# Recognition of holo-ACP synthase by a minibinder

The surface that this binder covers on holo-ACP synthase is built mainly of β-strands, with hydrophobic side chains bordered by serines and threonines and flanked by helices. The 74-residue starting design pairs one strand with a target strand and lays two helices across the neighboring surface.

Target sequence: MSDSLALQSELLDLTCWLREWSFQASTSATLGVGFDIEEVSRWEKPLRLDILFTPSERAHCEAKASPARHYAGLWCAKEAAFKALSQEVTVNLREMEVVHNPSGAPRIRFLTPVPEGVSRRLTISITHTATLAAALALYASHG

Starting binder sequence: MRRYGFSYRINLDENGSPPPAPFLQEQMKRALAALAKALGISPEEREELEKKLVKKFNRRFRRIIEAYRRAARR

Modelled complex:
């Protein structure tokens, strides 16, 4: 019944609503917010993993009980980070690698030069349910 | 191929207020609800994801705003 046209309309409405609360001013700093959701099932028979993920990322995911969950999570994280950095820092998804601190917390390592402090001012969070992966990225730009 | 999510930008300055955190949380909830409806995700799974995302958002948002305010005072 409902299909991708209905979803597109609802997402467009949400985007318009969010823009009503956005500030468009040349100020000293902004907070970029990026959010992404991915179906885990899309990663159960993935294509092009060698193009989408570094060897380190693939080794990380393949060591888990459910590699698909983790691939979906890393992809969400890169998409969310890309959105949060949009308009401020030009990178694409292939130029980002998800790495983990000794505590296990994820962060983005950039495979191309970026302005100083970008990594420090970017935070990402990844979460899952049985069927979904989602990621949130926050980026505090400075002017 | 379906890729669903959103992004926006919030101005941060010492004399202005950012939108309240509950407003930003509601944005995430509405986006997730739309996706869950379209994808046939159960209300239980949607609620689980919401709770996890809100918790992560609350921790990150406060830390980043505090860090910005300290830097802006310099």
């Amino acid at each position: 019944m409902s299909d991708s046209l209905a979803l597109q309309s609802e997402l467009l409405d949400l985007t318009c609503w969010l823009r009503e609360w956005s500030f468009q001013a040349s100020t000293s700093a902004t907070l970029g917010v990026g959010f992404d959701i991915e179906e885990v099932s899309r990663w159960e028979k993935p294509l092009r993993l060698d193009i989408l993920f570094t060897p380190s990322e693939r080794a990380h995911c393949e060591a888990k009980a459910s590699p698909a969950r983790h691939y979906a999570g890393l992809w969400c994280a890169k998409e969310a980070a890309f959105k949060a950095l949009s308009q401020e820092v030009t990178v694409n998804l292939r130029e980002m690698e998800v790495v983990h601190n000794p505590s296990g917390a994820p962060r983005i390592r950039f495979l191309t030069p970026v302005p100083e402090g970008v990594s420090r001012r970017l935070t990402i969070s990844i979460t899952h349910t049985a069927t979904l992966a989602a990621a949130l990225a926050l980026y505090a730009s400075h002017g | 191929m379906r890729r669903y999510g959103f992004s926006y930008r919030i101005n941060l300055d010492e004399n202005g207020s950012p939108p309240p955190a509950p407003f930003l949380q509601e944005q995430m909830k509405r986006a997730l609800a739309a996706l869950a409806k379209a994808l046939g995700i159960s209300p239980e799974e949607r609620e689980e994801l919401e709770k996890k995302l809100v918790k992560k958002f609350n921790r990150r948002f406060r830390r980043i705003i505090e860090a910005y305010r300290r830097a802006a005072r310099r």

All structures and binding outcomes here are computed, and none has been tested by experiment. Each candidate is made from, and compared with, the current lead, the best design up to that point.

## 1. Leu12Tyr/Phe23Gln

After Leu12Tyr/Phe23Gln, the predicted affinity is lower. In the loop after the binder's strand, Tyr12 keeps leucine's contacts and adds target Trp21, but in the first helix Gln23 gives up phenylalanine's packing against target Trp17. The lost aromatic contact may outweigh the gain, although the mutations are not separated. The starting design remains the lead.

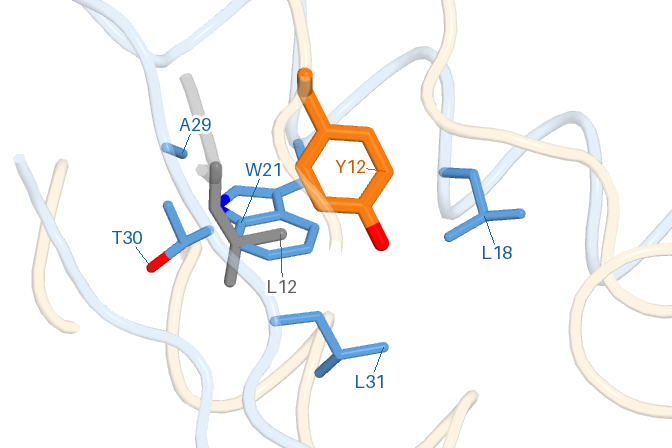
Leu12Tyr near target Trp21, Ala29 and Leu31, with the old binder overlaid on the new pose, the old side chain gray, the new one orange and target residues blue. Each close-up shows one of several predicted models, with close polar atoms joined by dashes; a bond that most other predictions lack is treated as absent in the text.

## 2. Asn11Pro

The Asn11Pro change helps predicted binding. At the end of the binder's strand, asparagine rests against target Thr27, whereas proline meets target Trp21 and Ser22 and forms a backbone hydrogen bond to Trp21. Its ring probably restrains the backbone in a shape suited to this helix end. This candidate becomes the lead.

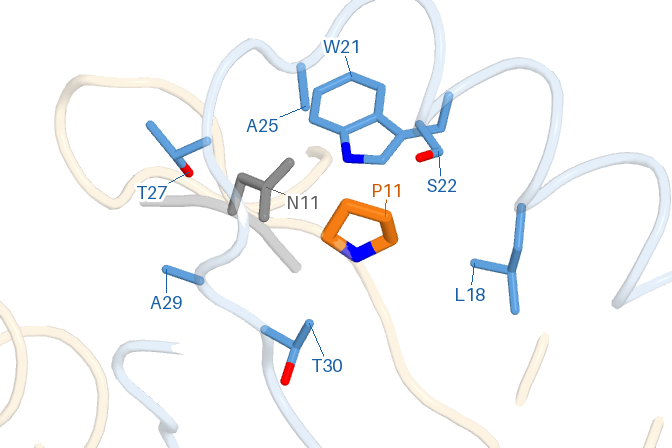
Asn11Pro among target Trp21, Ser22 and Thr27.

## 3. Arg3His/Pro11Asp

Computed affinity after Arg3His/Pro11Asp stands far below that of the current lead. Near the binder's amino terminus, His3 loses arginine's salt bridges to target Glu38 and Glu79. Asp11 loses proline's hold on target Trp21 and Ser22 and only grazes nearby residues. Either loss could be costly, and neither mutation is kept.

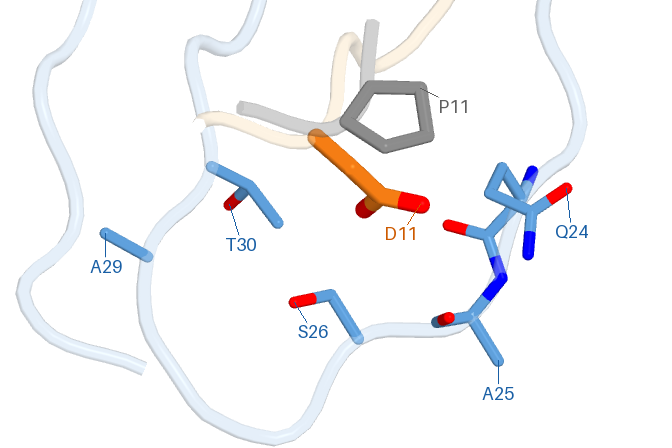
Pro11Asp near target Ala25, Ser26, Ala29 and Thr30, with the old binder overlaid on the new pose.

## 4. Pro11Glu/Ala38His

With Pro11Glu/Ala38His, the modelled affinity is lower. Glu11 still touches target Ser22 but loses both the packing and the hydrogen bond with Trp21. In the binder's first helix, His38 adds target Leu7 to an existing contact with Asp3. Separation from Trp21 is a plausible cause, and the pair is discarded.

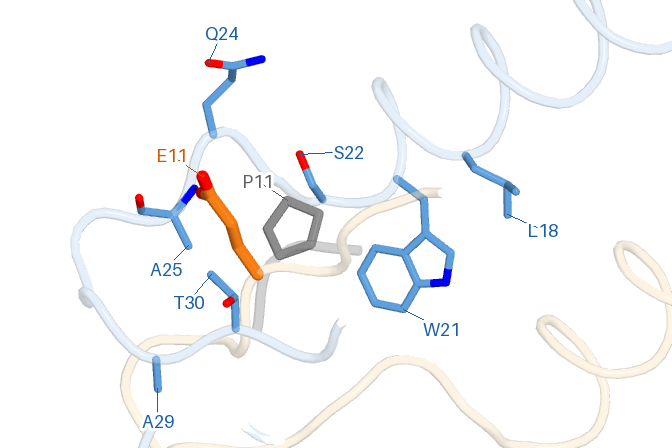
Pro11Glu beside target Trp21 and Ser22.

## 5. Ala31Ser/Leu35Gln

The Ala31Ser/Leu35Gln change is roughly neutral for predicted binding. Both sites lie in the binder's first helix. Ser31 loses alanine's marginal contacts, and Gln35 loses leucine's packing against target Leu7 and Phe35. New contacts, from binder Asp13 to target Trp21 and binder Pro20 to target Trp17, may compensate. The lead is unchanged.

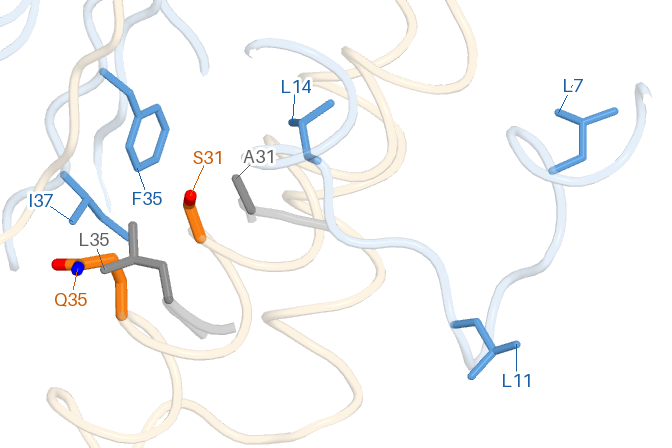
Ala31Ser/Leu35Gln near target Leu7, Leu11 and Phe35.

## 6. Met28Ile

Predicted affinity after Met28Ile falls below that of the current lead. Methionine reaches from the binder's first helix to target Leu136, while isoleucine finds no lasting partner. The shorter, branched side chain probably cannot span the gap, and salt bridges gained elsewhere do not offset the loss. Met28 stays.

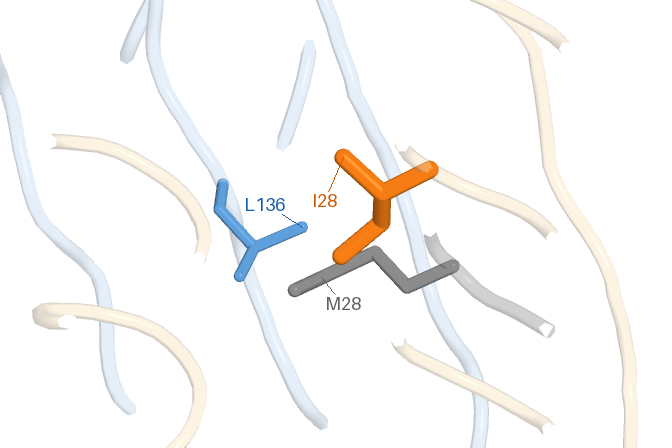
Met28Ile with target Leu136.

## 7. Arg30Leu

After Arg30Leu, the expected affinity is lower. Arginine in the binder's first helix forms a salt bridge with target Glu10. Leucine still touches that glutamate but offers no countercharge, which likely explains the decline. Arg30 is retained.

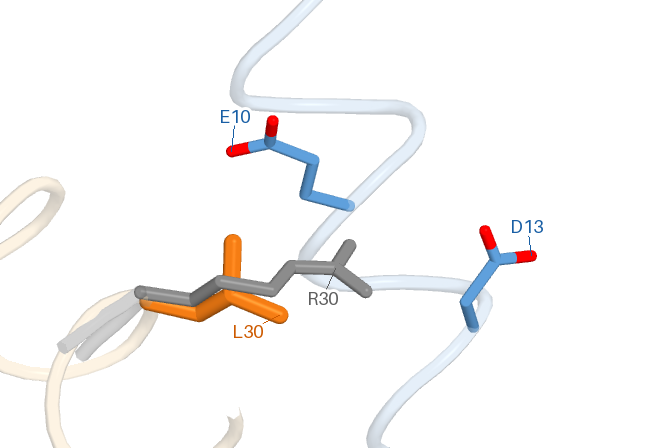
Arg30Leu near target Glu10 and Asp13.

## 8. Leu35Met

The Leu35Met change hurts predicted binding. Methionine keeps the contact with target Phe35 and exchanges target Leu7 for Ile37. These contacts do not explain the result, particularly as the glutamine-containing candidate lost more packing without a net penalty. Leu35 stays.

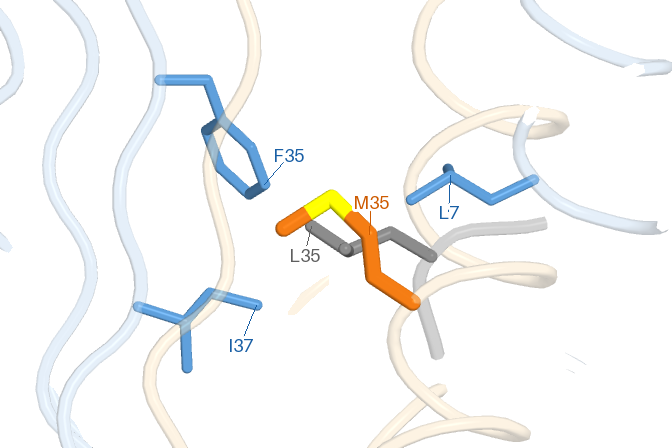
Leu35Met among target Leu7, Phe35 and Ile37.

## 9. Ser7Ala/Leu39Ala

Modelled affinity after Ser7Ala/Leu39Ala stands below that of the current lead. Binder strand residue 7 touches target Lys83 in either form, while Ala39, in the first helix, loses a glancing contact with target Ile37. Such small differences leave the cause unclear. Neither mutation is carried forward.

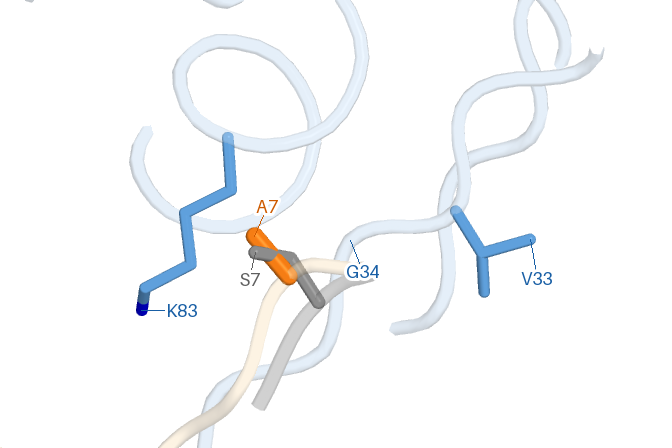
Ser7Ala near target Val33, Gly34 and Lys83.

## 10. Phe6Ile

After Phe6Ile, the computed affinity is lower. The binder's strand keeps its backbone hydrogen bond to target Phe35, but the side chain now meets target Leu11 instead of Phe35. Packing between the aromatic residues appears to supply something that strand pairing alone does not. Phe6 remains.

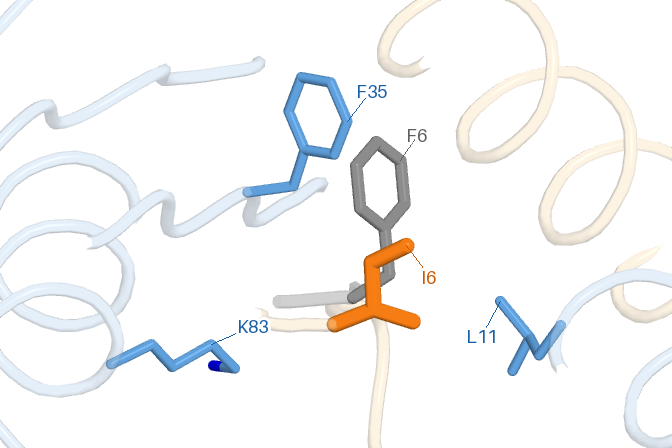
Phe6Ile with target Leu11 and Phe35.

## 11. Leu24Phe

The Leu24Phe change is predicted to hurt binding. In the binder's first helix, leucine only brushes target Trp17, whereas phenylalanine settles against target Leu31. The added contact does not account for the decline, though the larger ring might crowd its neighbors. The mutation is dropped.

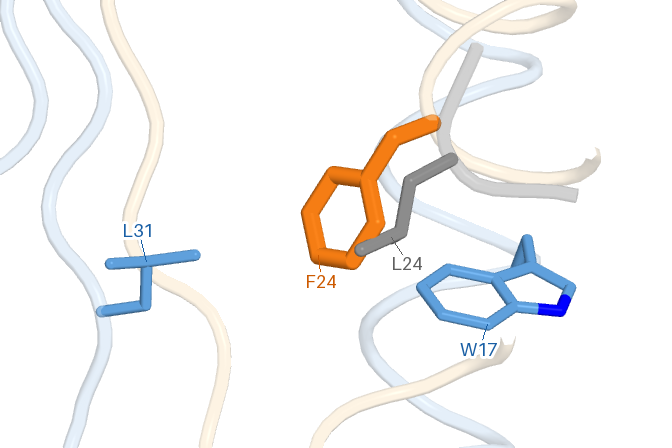
Leu24Phe near target Trp17 and Leu31.

## 12. Lys56Leu

Predicted affinity after Lys56Leu stands above that of the current lead. Lysine in the binder's second helix lies across target Ser125, Ile126 and Thr127 without a salt bridge. Leucine still covers Ser125 and Thr127, probably providing similar packing without the cost of partly burying a charge. This candidate becomes the lead.

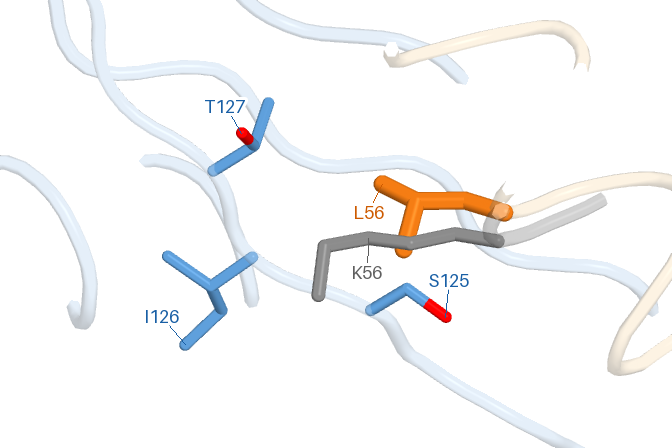
Lys56Leu beside target Ser125, Ile126 and Thr127.

## 13. Tyr4Phe/Glu48Asn

With Tyr4Phe/Glu48Asn, the expected affinity is lower. Binder loop residue 4 keeps its backbone hydrogen bond to target Ile37. In the second helix, the shorter Asn48 scarcely reaches target Thr129, on which glutamate rested, and binder Glu45 loses contact with target Leu132. Looser packing here may be responsible, but the missing tyrosine hydroxyl could also matter. The lead is unchanged.

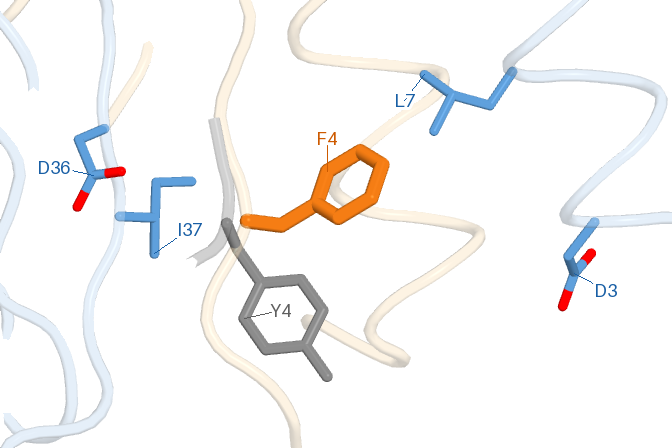
Tyr4Phe near target Leu7, Asp36 and Ile37.

## 14. Gly5Ala/Leu35Tyr

The Gly5Ala/Leu35Tyr change hurts predicted binding severely. Ala5, in the binder's strand, makes the same faint contacts as glycine. Tyr35 keeps target Ile37 but loses target Phe35. A bulky ring beneath the helix, or an added methyl group beside the paired strands, may fit poorly, but the contacts alone do not explain so large a fall. Both mutations are discarded.

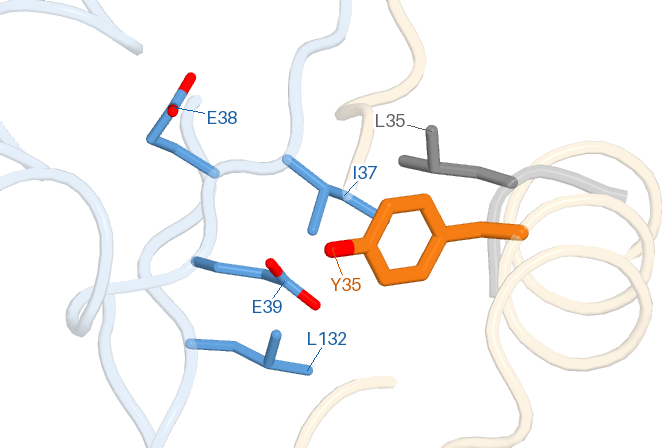
Leu35Tyr near target Ile37, Glu39 and Leu132, with the old binder overlaid on the new pose.

## 15. Tyr8Phe/Ala31Ser

Computed affinity after Tyr8Phe/Ala31Ser rises above that of the current lead. In the binder's strand, Phe8 preserves the backbone pairing and packing with target Val33, while Ser31 loses a slight contact with target Leu11. Binder Pro20, Met28 and Ile64 gain contacts with target Trp17, Val33 and Leu138, respectively. Removing the tyrosine hydroxyl may suit these nonpolar surroundings, but neither mutation can be credited alone. Both enter the lead.

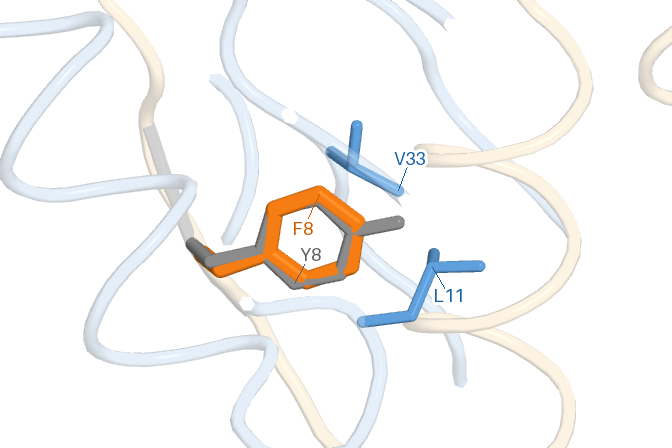
Tyr8Phe with target Leu11 and Val33.

## 16. Pro11Asp/Leu53Met

After Pro11Asp/Leu53Met, the predicted affinity is much lower. Asp11 forms a hydrogen bond to target Thr30 but abandons Trp21, Ser22 and Ala25, and the binder shifts on the target. In the second helix, Met53 keeps leucine's contacts with target Phe35 and Leu136, making position 11 the likelier cause. Neither mutation is kept.

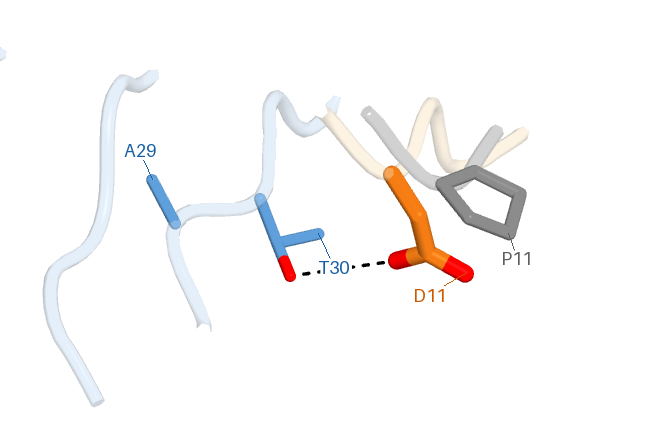
Pro11Asp near target Ala29 and Thr30, with the old binder overlaid on the new pose.

## 17. Pro11Asp

The Pro11Asp change alone greatly weakens modelled binding. Proline's contacts with the target helix give way to a faint touch on target Ala29 and Thr30. The binder shifts again, and its Arg9 loses hydrogen bonds to the backbone of target Ala84 and Ser86. Aspartate thus suffices for a large loss, suggesting that proline helps position the neighboring strand. Pro11 stays.

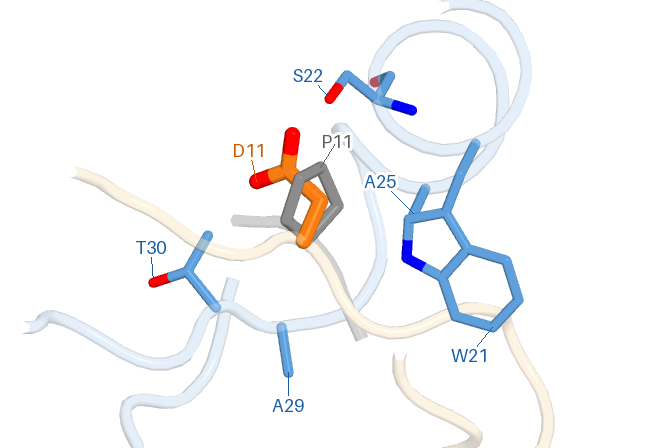
Pro11Asp with target Trp21, Ser22, Ala25, Ala29 and Thr30.

## 18. Pro43Leu/Arg60Asn

Expected affinity after Pro43Leu/Arg60Asn exceeds that of the current lead. Both sites are in the binder's second helix. Asn60 keeps arginine's contact with target Thr123 and adds a hydrogen bond to Ser125, as suits a short amide facing hydroxyl groups. Residue 43 has no persistent target contact in either form, but replacing proline could affect the helix itself, so the credit remains uncertain. Both mutations are carried forward.

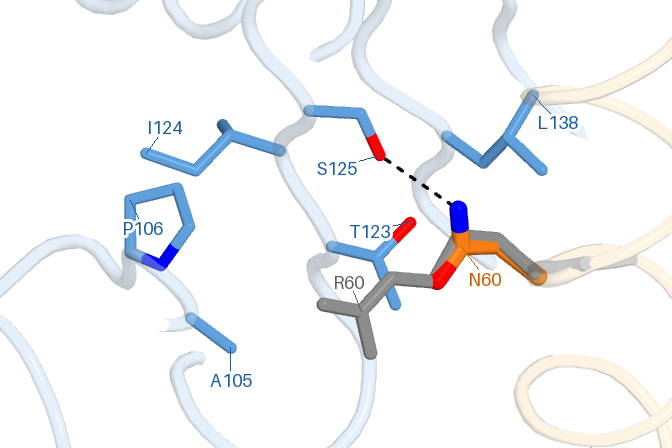
Arg60Asn near target Thr123, Ser125 and Leu138.

## 19. Pro19Leu/Phe23Val

After Pro19Leu/Phe23Val, the computed affinity is lower. In the binder's loop, proline touches target Trp17, Leu18 and Trp21, of which leucine keeps only Trp21. Val23 loses phenylalanine's packing against target Leu14 and Trp17, and binder Pro20 also leaves Trp17. Uncovering this hydrophobic helix face is the probable cause, and the pair is discarded.

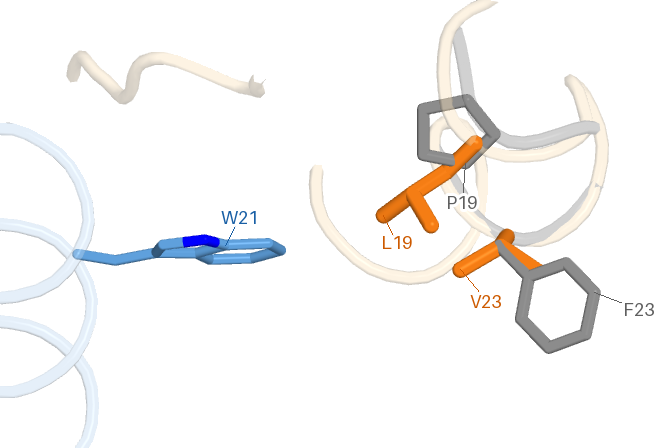
Pro19Leu/Phe23Val with target Trp21 and the old binder overlaid on the new pose.

## The resulting design

Candidate 18 is the best design overall, with predicted binding far better than that of the start. It carries Tyr8Phe/Asn11Pro/Ala31Ser/Pro43Leu/Lys56Leu/Arg60Asn.

Final binder sequence: MRRYGFSFRIPLDENGSPPPAPFLQEQMKRSLAALAKALGISLEEREELEKKLVKLFNRNFRRIIEAYRRAARR

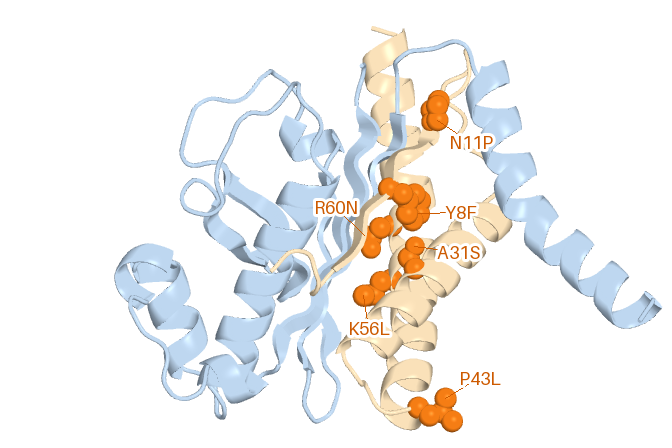
The whole final complex, with the target pale blue, the binder pale orange and side chains that differ from the start as orange spheres.

## What the target asks of a binder

The predictions favor a binder strand whose backbone pairs along target Leu31, Val33, Phe35 and Ile37, with aromatic side chains at binder positions 6 and 8 and proline at 11 beside target Trp21. They also favor covering the target helix around Trp17 with nonpolar rings, as binder Pro19, Pro20 and Phe23 do.

In the binder's first helix, the preferred residues are a long hydrophobic methionine at 28 and a positively charged arginine at 30. In the second, leucine is favored over lysine at 56, against target Ser125 and Thr127. Binder Leu53, Phe57, Phe61 and Ile64 cover the hydrophobic strand surface, while Glu45 and Asn60 form hydrogen bonds to the target's hydroxyl groups. Phe8, Ser31, Leu43 and Asn60 are supported only as members of pairs.

The clearest thing to avoid is aspartate at binder position 11, and glutamate there is also suspect. The predictions likewise disfavor isoleucine at 6 or 28, leucine at 30, phenylalanine at 24, and methionine or possibly tyrosine at 35. Added hydrophobic bulk is no general remedy on this surface, where the favored side chains match their sites in reach, shape and charge.